# Side-chain changes in a nanobody against ribonuclease VapC

A glutamate projects from a helix of the bacterial ribonuclease VapC, offering charge and hydrogen bonds right beside a hydrophobic patch. The nanobody examined here is modelled across both. All structures and binding effects are model predictions, and experiments might show otherwise.

Target sequence: MIAERILIDASVWIEYFRNQSQNIVDFVMEIARNSEICVPRVVLAELMQGAKSEKELSAIAEFMDAFTIIDQTDHTWVKAGRLSHALRKKGKNVHLTDCYIAVIAQENSCAVLTLDEHFKDIRHHTRLDLVDIDR

Starting nanobody: EVQLVESGGGLVQPGGSLTLSCAASGFTGNILLDAWYRQAPGKKRELVAGIFRSGFALYMDSVKGRFTISRDNAKNSVYLQMNSLRAEDTAVYYCARYEKYPGVSYLPLHWGQGTLVTVSS

Numbering is sequential along each chain, and residues belong to the binder unless marked as the target's. The glutamate is target E62, and the patch includes target F17, A59 and F63.

## 1. S54D/A57V

In CDR2, S54 rests against target S58 and hydrogen-bonds through its backbone to target E62, while A57 grazes target Q20. Against the starting design, S54D/A57V is predicted to leave a far poorer binder. The variant cannot be placed reliably, so its contacts are unknown. Aspartate may be repelled by target E62, although the valine could also contribute.

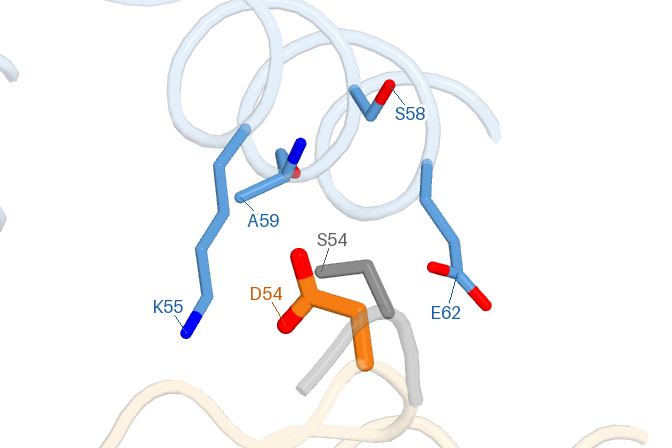
S54D beside target K55, S58, A59 and E62, with the old side chain gray, the new one orange and target residues blue. Throughout, dashed lines are the polar contacts of just the one model drawn; some don't hold up in repeat predictions, and the text doesn't count them.

## 2. S54Y

S54Y alone replaces the serine lying against target S58 and E62. In the model, this variant performs far worse than the starting design, which remains the running best. Again no dependable pose emerges. Tyrosine is uncharged, so the likely problem is a ring too large for the space beside the helix.

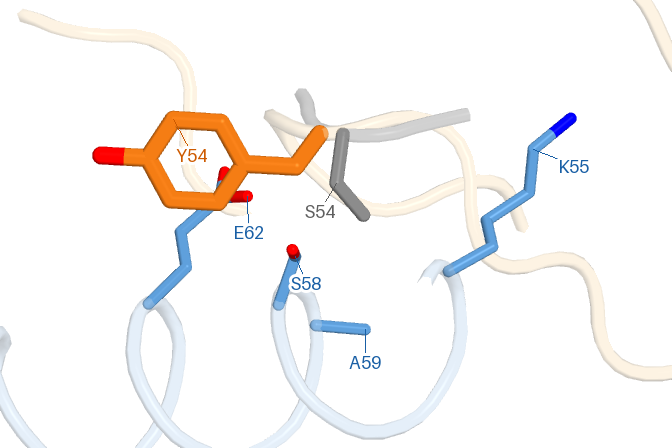
S54Y, with the variant laid onto the earlier design's pose, near target K55, S58, A59 and E62.

## 3. N30R/L32I

In CDR1, N30 has no lasting target contact, and L32 lies against target E62, F63 and A66. Carrying N30R/L32I, the nanobody is expected to bind more strongly than the running best, and both changes are kept. R30 forms a salt bridge with target D65, while I32 retains target F63 and A66. The new charge pair is a plausible cause, but neither change is tested alone.

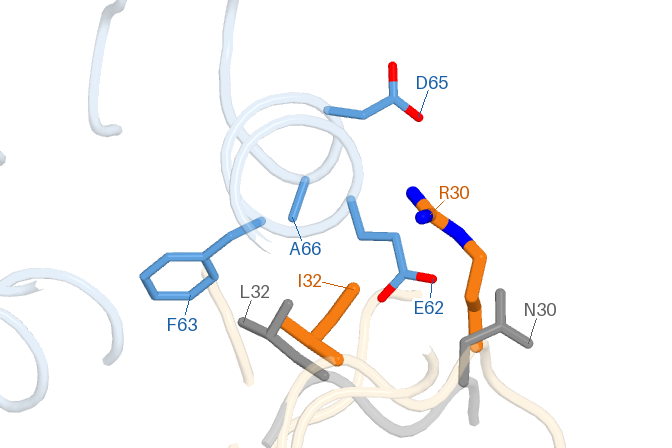
N30R and L32I with target E62, F63, D65 and A66.

## 4. R30N/Y59H

R30N/Y59H replaces the arginine paired with target D65 and a CDR2 tyrosine whose backbone hydrogen-bonds to target Q20. Against the running best, the variant loses on predicted affinity and is set aside. Neither new residue holds a steady contact, and L58 comes away from target Y16. The result fits a useful salt bridge at position 30, though the CDR2 losses may matter as much.

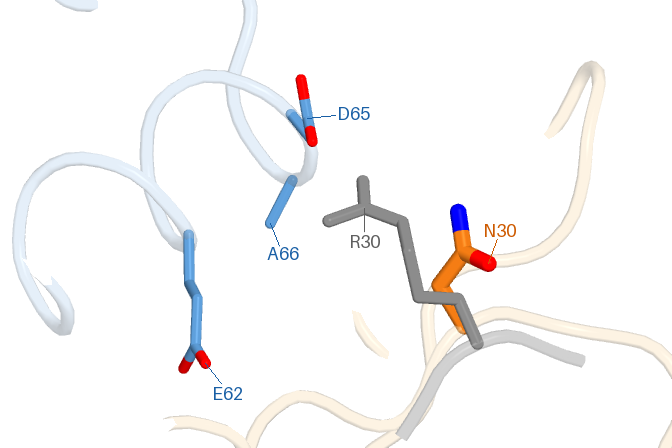
R30N with target E62, D65 and A66.

## 5. P108I

P108I changes a CDR3 proline that makes no persistent contact with the target. Swapped into the running best, it greatly boosts computed binding and is carried forward. The contacts do not explain this: I108 also lacks a steady partner, and K100 loses a hydrogen bond to the backbone of target A66. Removing proline's backbone constraint may let the loop settle more favorably.

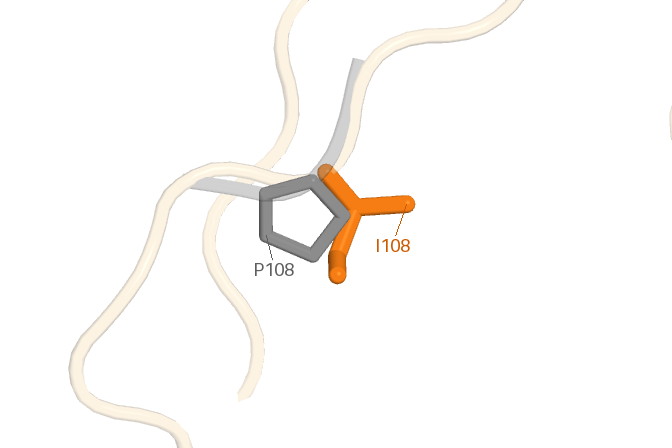
P108I, with no target residue near enough to be drawn.

## 6. I31T/S105P

I31 in CDR1 only brushes target E62, and S105 in CDR3 leans on target E36. Against the running best, I31T/S105P is predicted to give a better binder, and both changes are adopted. T31 and P105 make the same contacts as before, leaving the gain unexplained. Proline might steady the loop, or threonine might better suit a position near solvent.

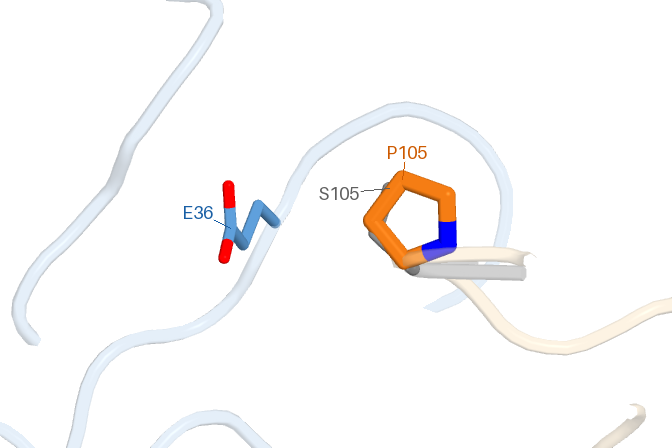
S105P beside target E36.

## 7. S54Y/F56V

S54 now hydrogen-bonds to the backbone of target K55 in addition to its earlier contacts, and F56 nestles among target F17, K55, E56 and A59. The modelled S54Y/F56V variant performs far worse than the running best and is dropped. Y54 touches only target E62, V56 has no stable contact, and F52 loses target F17 and A59. Crowding at 54 and the missing ring at 56 may together unseat CDR2.

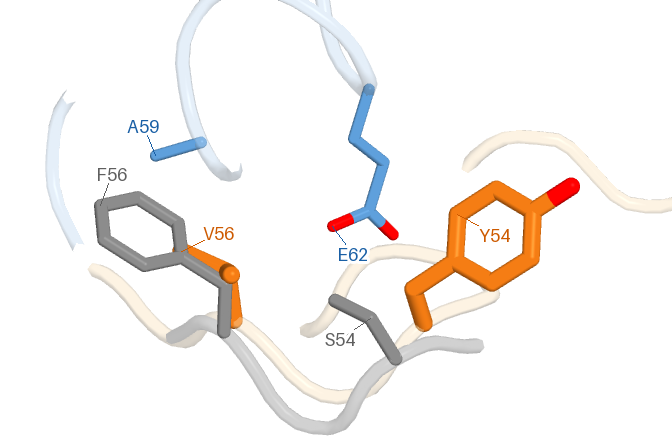
S54Y and F56V near target A59 and E62, with the old binder laid onto the new pose.

## 8. S54R

S54R puts a long, positive side chain where serine meets target K55, S58 and E62. Carrying it, the nanobody is predicted to bind far more weakly than the running best, so serine stays. R54 keeps target E62 and gains a salt bridge with target D65, but gives up target K55 and S58. Every larger residue tried here accompanies a large loss, suggesting that fit matters more than charge.

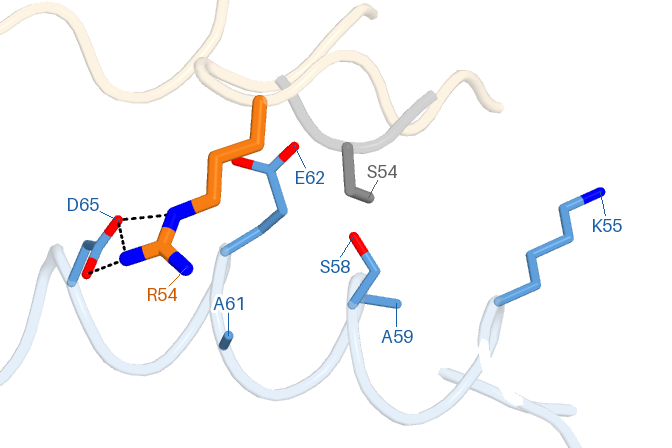
S54R with target K55, S58, E62 and D65.

## 9. L107D

L107 in CDR3 sits against target A32 and F67, sharing a backbone-to-backbone hydrogen bond with the former. Against the running best, L107D loses heavily on computed affinity and is discarded. D107 preserves the contacts with target A32 but not target F67, and S54 loses its bond to target K55. Burying a carboxylate against nonpolar residues probably costs hydration with little in return.

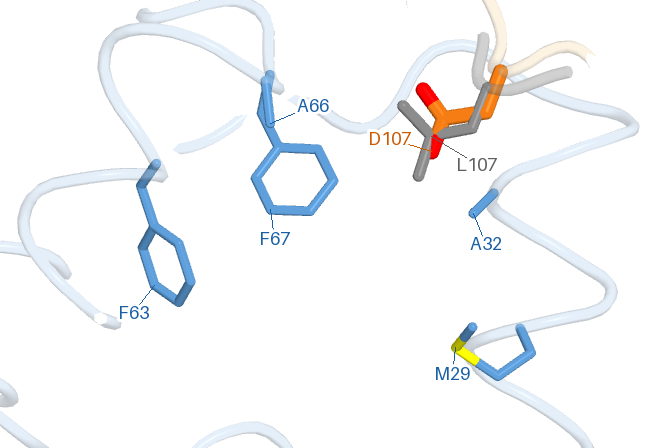
L107D among target M29, A32, F63, A66 and F67.

## 10. F52L/F56W

F52 contacts target Y16, F17, A59 and F63, while F56 covers target F17, K55, E56 and A59. Swapped into the running best, F52L/F56W scarcely alters predicted binding and is not retained. L52 meets target A59, E62 and F63, and W56 keeps all its partners except target E56. S54 loses target K55 and S58, while Y106 gains target N34 and S35. Both new side chains are sizeable and hydrophobic, and the gains and losses may balance.

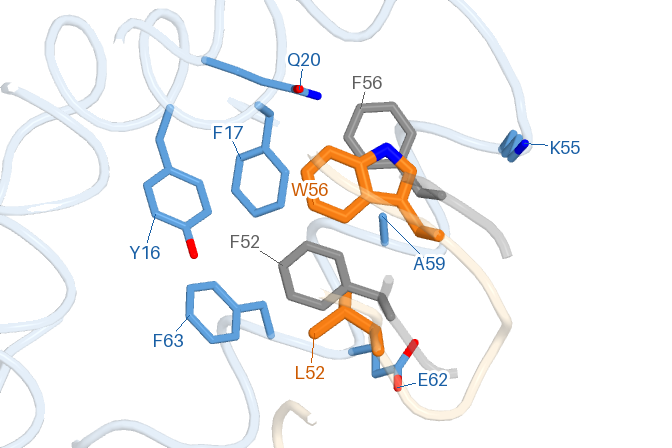
F52L and F56W with target Y16, F17, K55, A59, E62 and F63.

## 11. R53Y/P105L

R53 engages target E62 through packing, a salt bridge and a backbone hydrogen bond, and P105 touches target E36. R53Y/P105L is predicted to leave binding about unchanged, and the running best stands. Y53 only skims target E62, while L105 still reaches target E36. The salt bridge may be worth little, as is common for exposed charge pairs, unless the leucine compensates.

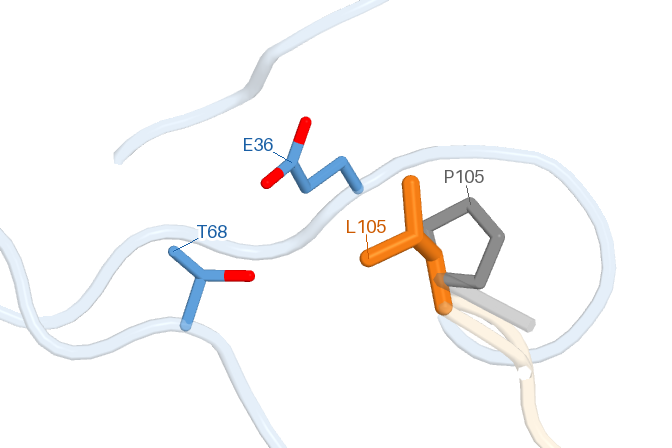
P105L with target E36 and T68.

## 12. L58V/P105N

L58 in CDR2 lies against target Y16 and Q20, and P105 against target E36. In the prediction, L58V/P105N performs far worse than the running best and is not kept. V58 loses both partners and merely grazes target V25, while L47, F52 and S54 each lose a contact. N105 still meets target E36, so valine's shorter reach is the likelier cause, though it is not isolated.

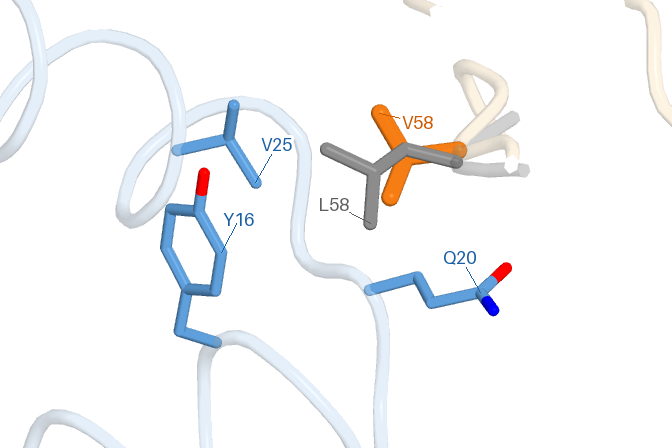
L58V with target Y16, Q20 and V25.

## 13. R53P/L58I

R53P/L58I replaces the arginine paired with target E62 and the leucine on target Y16 and Q20. With these changes, expected binding is about the same, so the running best remains. P53 touches target E62 without polar bonds, I58 keeps both partners, and K100 no longer rests on target A66. Isoleucine appears to supply the reach that valine lacks.

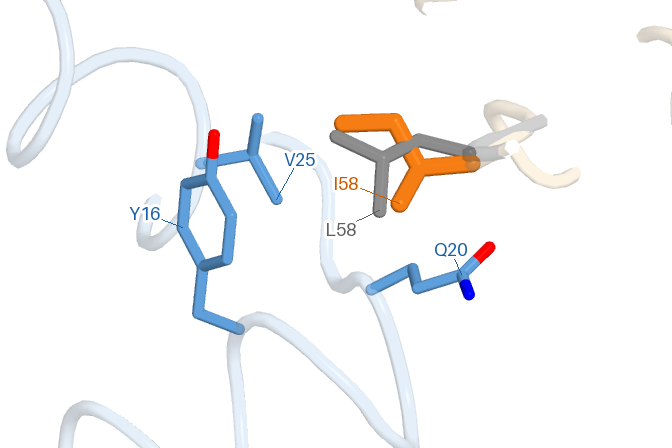
L58I with target Y16, Q20 and V25.

## 14. I32L/F52Y

I32 contacts target F63 and A66, and F52 sits among target Y16, F17, A59 and F63. The I32L/F52Y variant roughly ties with the running best on modelled affinity and is not adopted. L32 shifts to target A66 and F67. Y52 gains a hydrogen bond to target Y16 but leaves target F63, so the added bond may simply offset lost packing.

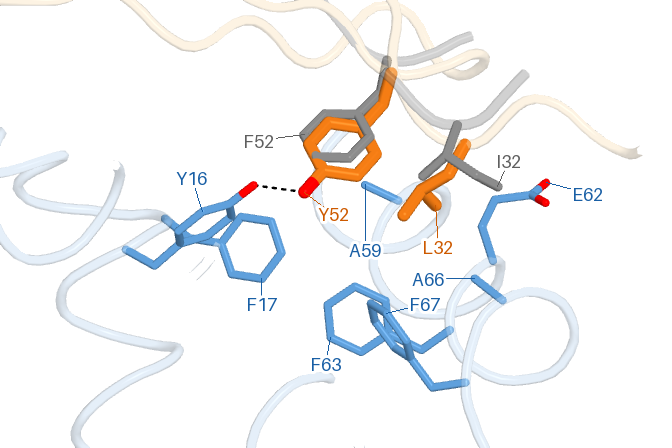
I32L and F52Y with target Y16, F17, A59, F63, A66 and F67.

## 15. R53Y

R53Y alone replaces the arginine that forms a salt bridge with target E62. Placed in the running best, it has little effect on predicted binding, and arginine stays. Y53 retains only the backbone hydrogen bond. Together with steps 11 and 13, this suggests that the salt bridge is dispensable.

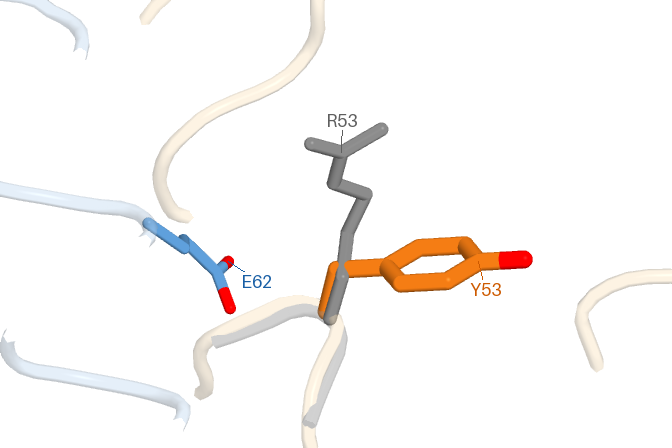
R53Y beside target E62.

## 16. I32L/Y98W

I32 rests on target F63 and A66, and Y98 in CDR3 on target M29 and R33. Against the running best, I32L/Y98W is predicted to leave a far poorer binder and is rejected. Both positions keep their partners. Some contacts appear elsewhere, but L33 loses target M29, L47 its bond to target Q22, and F52 target Y16. Since the step 14 variant tolerates I32L, the bulkier tryptophan may be shifting the interface, although it is not tested alone.

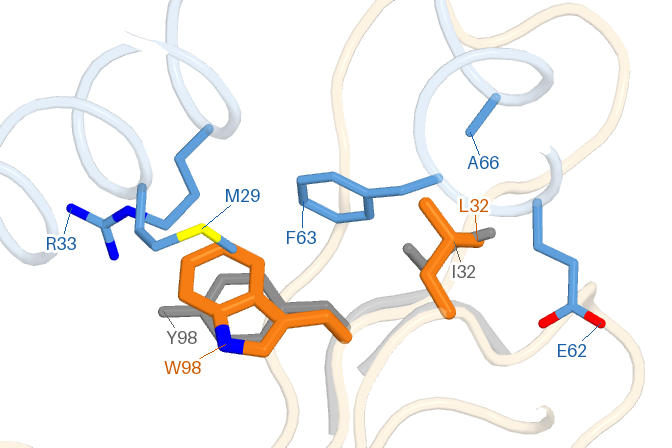
I32L and Y98W with target M29, R33, E62, F63 and A66.

## What the predictions favor

The best design overall comes from step 6. It carries N30R/I31T/L32I/S105P/P108I, has a confidently modelled interface, and is predicted to bind far better than the start.

Final nanobody: EVQLVESGGGLVQPGGSLTLSCAASGFTGRTILDAWYRQAPGKKRELVAGIFRSGFALYMDSVKGRFTISRDNAKNSVYLQMNSLRAEDTAVYYCARYEKYPGVPYLILHWGQGTLVTVSS

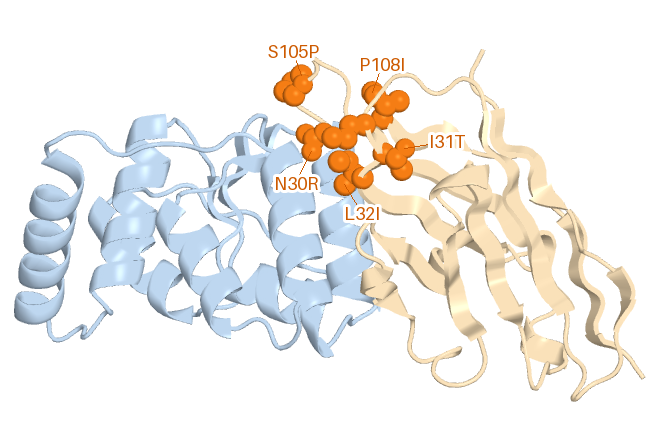
The final complex, with the target pale blue, the binder pale orange and side chains that differ from the start as orange spheres.

The predictions favor a closely fitting CDR2. This means a small serine at 54 against the helix bearing target E62, large hydrophobic side chains at 52 and 56 around target F17 and A59, and leucine or isoleucine at 58 to reach target Y16 and Q20. Position 53 is permissive despite its salt bridge.

In CDR1, they favor arginine at 30 facing target D65, together with a branched hydrophobic residue at 32. In CDR3, they favor leucine at 107 against target A32 and F67, probably tyrosine at 98, and isoleucine over proline at 108, a large gain without a steady contact. T31 and P105 are favored as a pair.

The predictions argue against bulk or charge at 54 and aspartate at 107. Less certainly, because the changes come in pairs, they also argue against valine at 56 or 58 and tryptophan at 98.